# A nanobody interface with β-phosphoglucomutase

The target was β-phosphoglucomutase from Chloroflexota, with the sequence: MAIKAFIFDLDGVITDTVEYHFLSWKRVTDEEGIPFTREENEHLRGLSRREALNRILKGRPVDETVAQQWMTRKNDYYLAYVERFTSADRLPGVTETLETARDAGLRLAVASSSMNARLVLEKLDLLEMFAVVGDAYSVANTKPAPDVFIWAAGGLNVSVAEAVVFEDAEAGVEAALAAGCWTVGLGNAGVQRAHRVYAGLHEVQVSEILSQFATPQLTHE

The starting binder was a 122-residue nanobody (VHH), with the sequence: QVQLVESGGGLVQAGGSLRLSCAASGFRLRIFNIAWFRRAPGKEREFVAAIDGKDDSTFYTDSVKGRFTISRDHAKNTVSLQMNSLRPEDTAVYYCAATIGDDPRSTRYDYWGQGTRVTVSA

This is the structural model for those sequences.
Amino acid sequence: MAIKAFIFDLDGVITDTVEYHFLSWKRVTDEEGIPFTREENEHLRGLSRREALNRILKGRPVDETVAQQWMTRKNDYYLAYVERFTSADRLPGVTETLETARDAGLRLAVASSSMNARLVLEKLDLLEMFAVVGDAYSVANTKPAPDVFIWAAGGLNVSVAEAVVFEDAEAGVEAALAAGCWTVGLGNAGVQRAHRVYAGLHEVQVSEILSQFATPQLTHE
Amino acid sequence: QVQLVESGGGLVQAGGSLRLSCAASGFRLRIFNIAWFRRAPGKEREFVAAIDGKDDSTFYTDSVKGRFTISRDHAKNTVSLQMNSLRPEDTAVYYCAATIGDDPRSTRYDYWGQGTRVTVSA
């Protein structure tokens, strides 16, 4: 089966926003007197804003009105970092991979847990490269559920088996595998279940991905 | 490993010069306001100088204007503080800090270095 699409996670794949999410949550938690550490933030990678808050609270009861205020403040703090982004904030290898994939005729999508995915892509000057942008608003169930990757493949008008997902987080790799997509893991933090693992997009060769996954995978009785 | 690391401190005679450097690892300084603060023995930490992340505008506390110069090197991911015409009153631990916001002279900063000691002898 030939590969027709690449589907990218945003955070940690296209740009590095993990630190800005941490700083934004740290500011809220400091203001509210809640302990929160950089080590704890590593377990929030790939999660939605609501899921991140739930993890930070660790069962501590918080009124829903207050929770919404905290998430709004966190988002406002985060957007202040994003507002300063330019194309210089693309991770190494991103531009080359996207251009090579486009030139090879592949359809391109982003599938993110972020509600801010389109804004980030605009700031990176990459929004026009993607035919489909899936975000936290696109699906009922966030990663590790497969929903956003299935949604993105459908939006590109391709089968999940014709798509390669690029992910840097355990929950995202789990989601991509559950969707039935070919999965490339980036980095070394919980992506070992992916079909291939690289340090980052700067180590990915599009031609190798296409040849590796173009081999028939069919099993027949 | 996300951190700011200061270097370049030391002992210098009054009238001398030092160049402090602040290097970031694990993140890019490009979007940040970068400030130097100092703490003299027995005193509160005070603002010294800042460079704005949006347009590289610079700000200085009055006691260092004309003697200290803050500058940024995007390629090296560093900010420097050139300190000339040093006085014994400049003796302090100097801290680099980074944040975003509308006032680089704010005391709310996302990152702080551990400090580098500057001693100015008479």

Residues are numbered sequentially along each chain, without an antibody numbering scheme. Every structure and binding outcome described here was predicted by computation, and none was measured.

## The site

The site was largely helical. One stretch of the target presented E19, Y20, L23 and R27, with R38 further along the chain, and another presented A80, Y81, R84, F85, T86, A88 and D89. The surface thus combined aromatic and aliphatic side chains with charges of both signs.

In the starting binder's CDR1, I31 and F32 lay against target Y20 and Y81, while R30 formed a salt bridge with target D89. K54 of CDR2 rested on target R84. In CDR3, I100 covered target A80, Y81 and R84, R108 lay beside target R27, and D110 and Y111 hydrogen-bonded to target Y81 and E19, respectively. Each round altered the best design so far, termed the incumbent, and was judged against it.

## CDR1 beside target R84 and D89

In round 1, the R30K form of the binder was predicted to grip the target less tightly. Binder R30 had both paired with target D89 and hydrogen-bonded to the backbone of target R84. Lysine keeps the charge but lacks arginine's broad, planar array of hydrogen-bond donors, which may have mattered here. The variant could not be placed reliably on the target, so its contacts were unknown, and the starting design remained the incumbent.

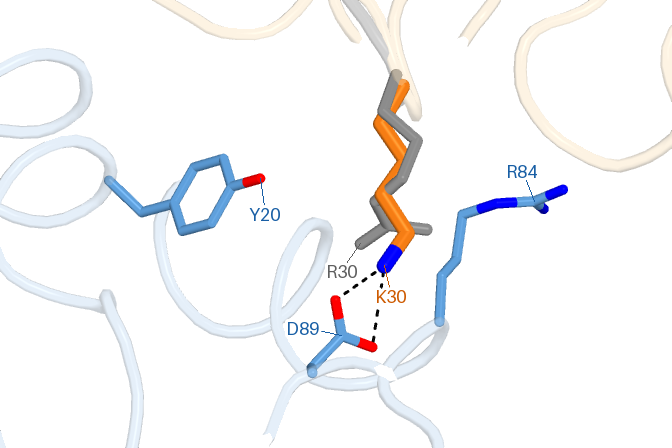
R30K is shown with the old binder laid onto the new pose, the old side chain in gray, the new one in orange, and target Y20, R84 and D89 in blue. Dashes in these pictures mark polar contacts in a single prediction; a bond that most other predictions lack is treated as absent in the text.

Round 2 assessed N33G, and the binder was predicted to outperform the incumbent by a wide margin. Binder N33 had only grazed target R84, and glycine made no stable contact. Nearby, a backbone hydrogen bond to R84 passed from binder G101 to I100, and binder D110 settled against target Y81. The benefit was therefore probably indirect, perhaps because removing an unproductive amide let CDR3 seat differently. N33G was carried forward.

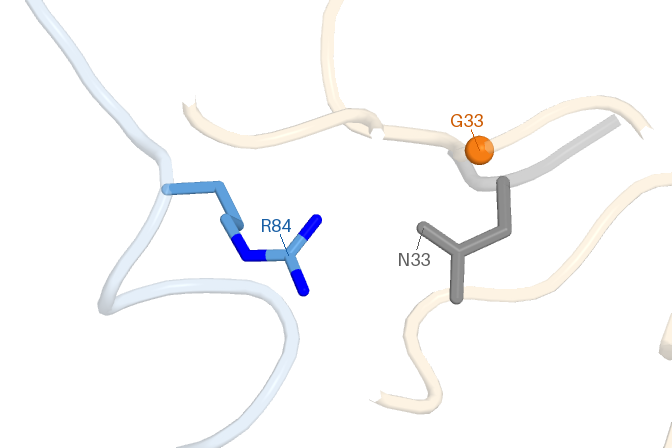
N33G is shown with target R84.

## CDR3 and CDR1 across the target helices

In round 3, the variant combining I100V and R108W showed better predicted recognition of the target than the incumbent. Valine, though smaller, preserved isoleucine's contacts with target A80 and Y81 and its backbone hydrogen bond to target R84. Tryptophan still lay against target R27, but replaced a like charge with an aromatic face, a chemically favorable partner for arginine. Binder G101 regained its backbone bond to R84, while binder R28 lost a hydrogen bond to the backbone of target A88. Both changes were kept, and neither could be credited alone.

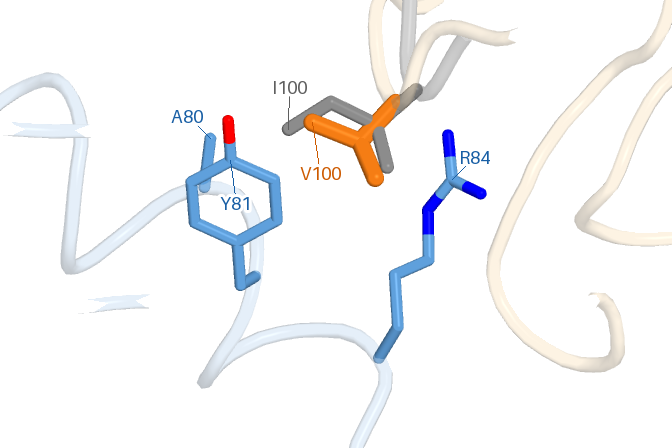
I100V is shown with target A80, Y81 and R84.

In round 4, V100E appeared to impair predicted binding severely. Valine had occupied the largely nonpolar surface of target A80 and Y81, whereas the glutamate variant yielded no trustworthy arrangement of the complex. A plausible reason is the cost of stripping water from a carboxylate in such surroundings. V100 was retained.

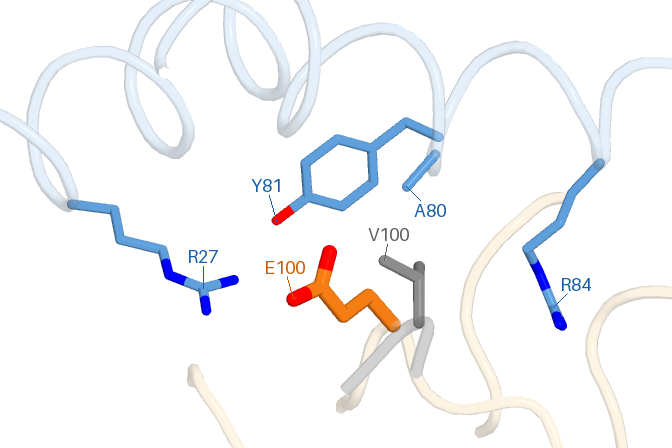
V100E is shown with target R27, A80, Y81 and R84.

With R30W and W108Y together in round 5, predicted binding suffered greatly. Binder position 30 lost its salt bridge to target D89, and the tryptophan only brushed that residue and target R84. Binder Y108 maintained contact with target R27 and also reached target D30, forming a hydrogen bond, while binder G101 lost its backbone bond to R84. The missing salt bridge was a likely contributor, but the two effects could not be separated. Neither change was kept.

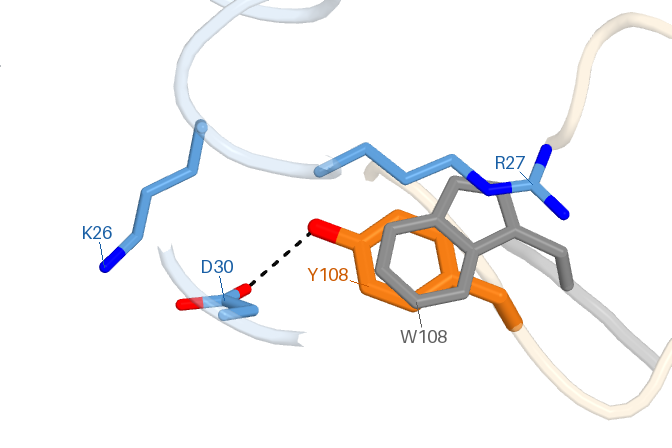
W108Y is shown with target K26, R27 and D30.

Following G33D in round 6, the complex showed essentially unchanged predicted binding. Where glycine had made no lasting contact, aspartate formed a salt bridge with target R84. Binder R28 recovered its bond to the backbone of target A88, and binder F32 reached target L23, but binder V100 exchanged its backbone hydrogen bond to R84 for simple packing.

Because aspartate is about as large as asparagine, size alone could not explain round 2. The salt bridge may have repaid the cost of accommodating a side chain here. The incumbent kept G33.

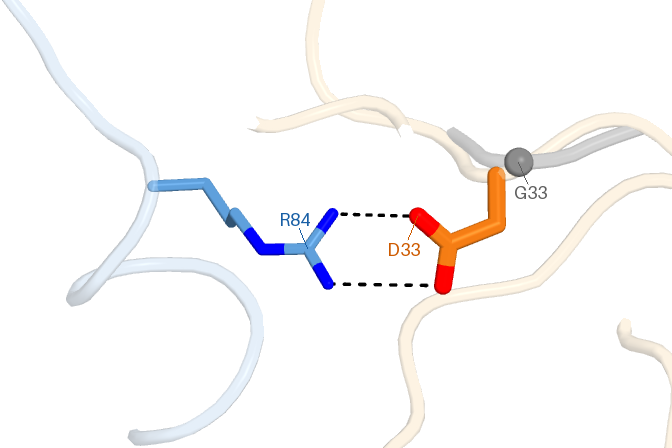
G33D is shown with target R84.

In round 7, the T107G form was predicted to grip the target more tightly. Neither threonine nor glycine at this CDR3 position made a persistent contact with the target, so the contacts did not explain the gain. Glycine permits backbone angles that threonine disfavors and might have eased the loop's conformation. T107G entered the incumbent.

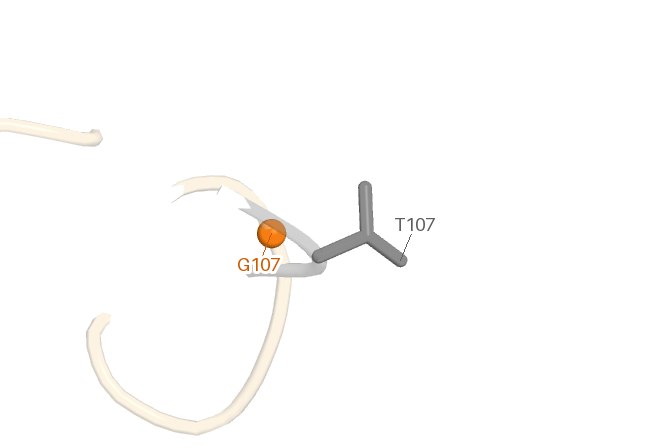
T107G is shown, with no target residue close enough to be drawn.

Round 8 assessed V100Y, and the binder fell far below the incumbent in predicted binding. Tyrosine preserved valine's contacts with target A80, Y81 and R84 and added a hydrogen bond to target R27, while binder D102 gained a salt bridge with R84. However, binder R30 lost contact with target A88, as did binder K54 with R84. The large ring may have disturbed the seating of the neighboring loops at a cost that the new polar contacts did not cover. Valine stayed.

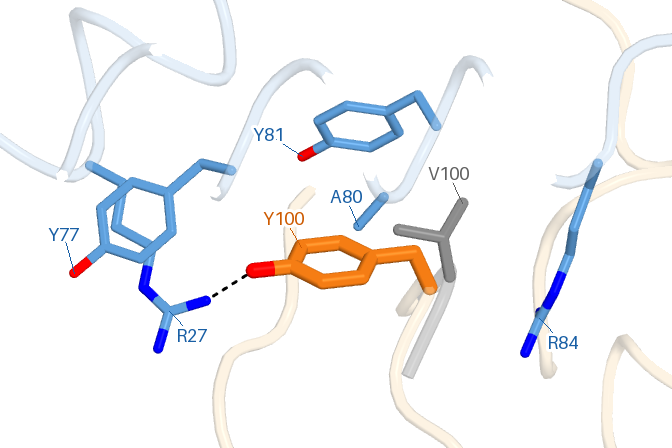
V100Y is shown with target R27, Y77, A80, Y81 and R84.

## The loops around target R84 and Y81

In round 9, G33D was made in the binder that now carried G107, and predicted recognition was about equal to the incumbent's. Aspartate turned glycine's glancing contact with target R84 into a salt bridge, and binder F32 and W108 gained contacts with target L23 and D30, respectively. Both V100 and G101 of the binder lost their backbone bonds to R84. As in round 6, one way of holding this arginine seemed to displace another, and G33 was retained.

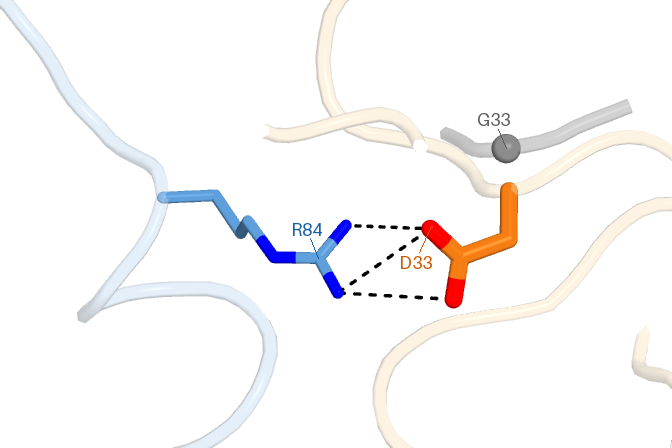
G33D is shown beside target R84.

In round 10, G101P and D102R together appeared to impair predicted binding. Proline preserved the backbone bond from binder position 101 to target R84. Binder D102 had been marginally in contact with R84, and its replacement found no stable partner on the target. Binder F32 gained contact with target L23, but binder V100 lost its backbone bond to R84. Either a stiffer loop or a positive charge near R84 could have been responsible, and both changes were discarded.

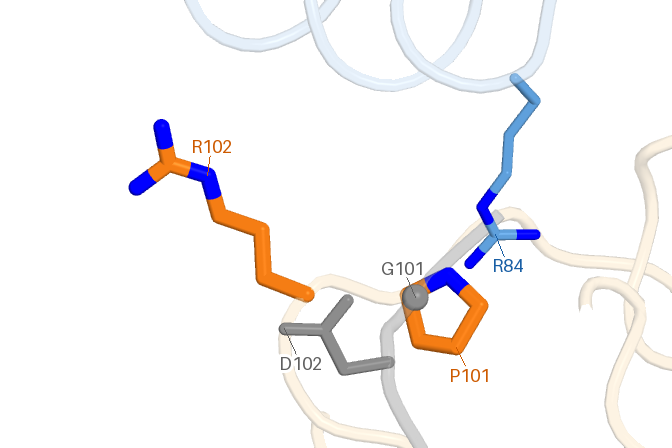
G101P and D102R are shown with target R84.

With D110M in round 11, predicted binding suffered heavily. Binder D110 had fitted against target L23 and Y81 and hydrogen-bonded to the tyrosine. No dependable model of the complex emerged with methionine. Its longer, nonpolar side chain is a poor hydrogen-bond acceptor, which suggested that the position needed a compact polar partner for Y81. D110 was kept.

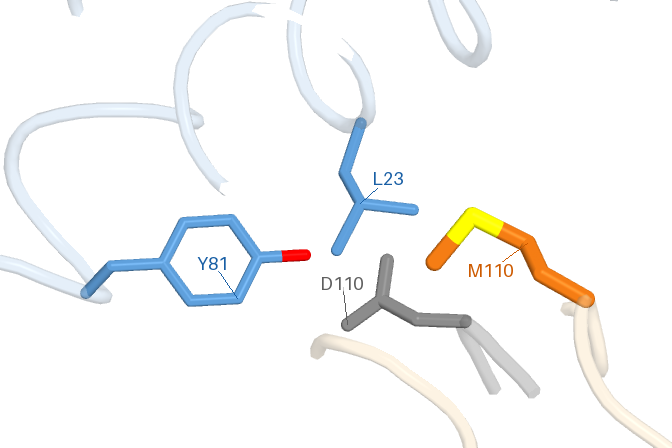
D110M is shown with target L23 and Y81.

Following G53I in CDR2 in round 12, the complex showed impaired predicted binding. Glycine had scarcely reached target R84, whereas isoleucine lay directly against it. At the same time, R84 lost its hydrogen bond to the backbone of binder I31 and its contact with binder K54. The added bulk probably competed with these existing partners, and the change was dropped.

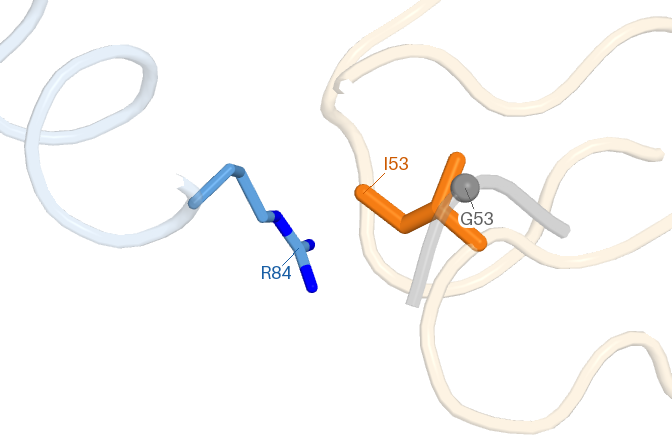
G53I is shown with target R84.

In round 13, the I31F form was predicted to hold the target less tightly. Binder I31 had nestled among target Y20, Y81, R84 and F85. Phenylalanine kept most of this arrangement, including the backbone bond to R84, but no longer touched Y81. Binder R30 also lost contact with target A88, and binder G101 its bond to R84. A rigid ring apparently fitted this aromatic cluster less well than a branched aliphatic chain, so I31 remained.

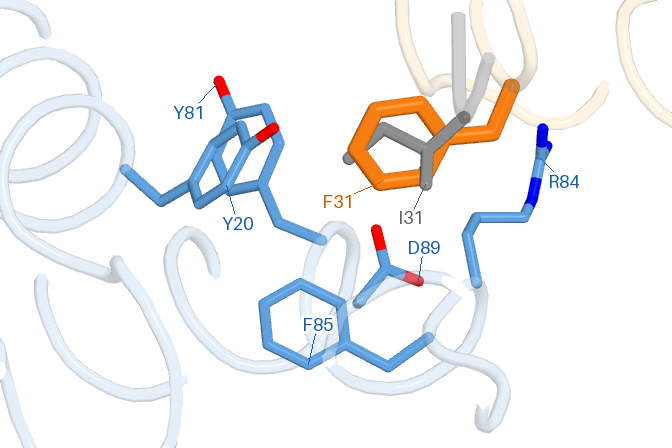
I31F is shown with target Y20, Y81, R84, F85 and D89.

## CDR3 at target R27

Round 14 assessed W108E, and the binder was predicted to underperform the incumbent. Glutamate replaced tryptophan's packing against target R27 with a salt bridge to the same residue. Ion pairs exposed to water often contribute little net energy, and the broad indole surface may have been worth more than the complementary charge. W108 was retained.

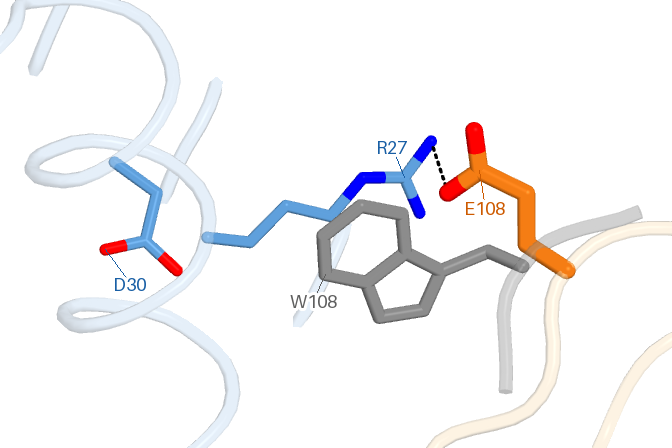
W108E is shown with target R27 and D30.

## The complete interface

The best design overall was the incumbent established in round 7, carrying N33G, I100V, T107G and R108W. It ranked far above the starting design in predicted binding, and its interface was modelled with confidence.

Its sequence was: QVQLVESGGGLVQAGGSLRLSCAASGFRLRIFGIAWFRRAPGKEREFVAAIDGKDDSTFYTDSVKGRFTISRDHAKNTVSLQMNSLRPEDTAVYYCAATVGDDPRSGWYDYWGQGTRVTVSA

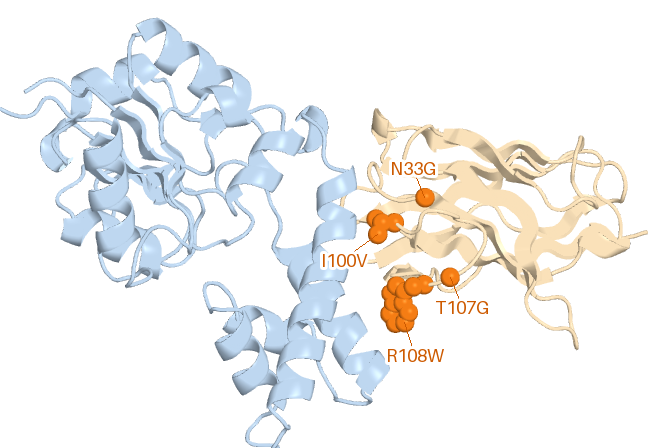
The whole final complex is shown with the target in pale blue, the binder in pale orange, and the side chains that differ from the start as orange spheres.

At the center of the site, the predictions favored branched aliphatic side chains: binder I31 among target Y20, Y81 and F85, and binder V100 against target A80 and Y81. Around these, they favored binder R30 opposite target D89, binder D110 as a hydrogen-bond partner for target Y81, and binder W108 against target R27. Binder V2, F32, K54 and Y111 also made contacts but were never varied. Glycine was preferred to the alternatives tried at binder positions 53 and 107, while position 33 accepted glycine or aspartate about equally.

The predictions argued against aromatic bulk at binder positions 31 and 100, glutamate at 100 or 108, lysine at 30, asparagine at 33 and methionine at 110. They favored leaving room for target R84 to meet the backbone of CDR1 and CDR3, and they gave no automatic reward for an added salt bridge or hydrogen bond when existing contacts were lost in exchange.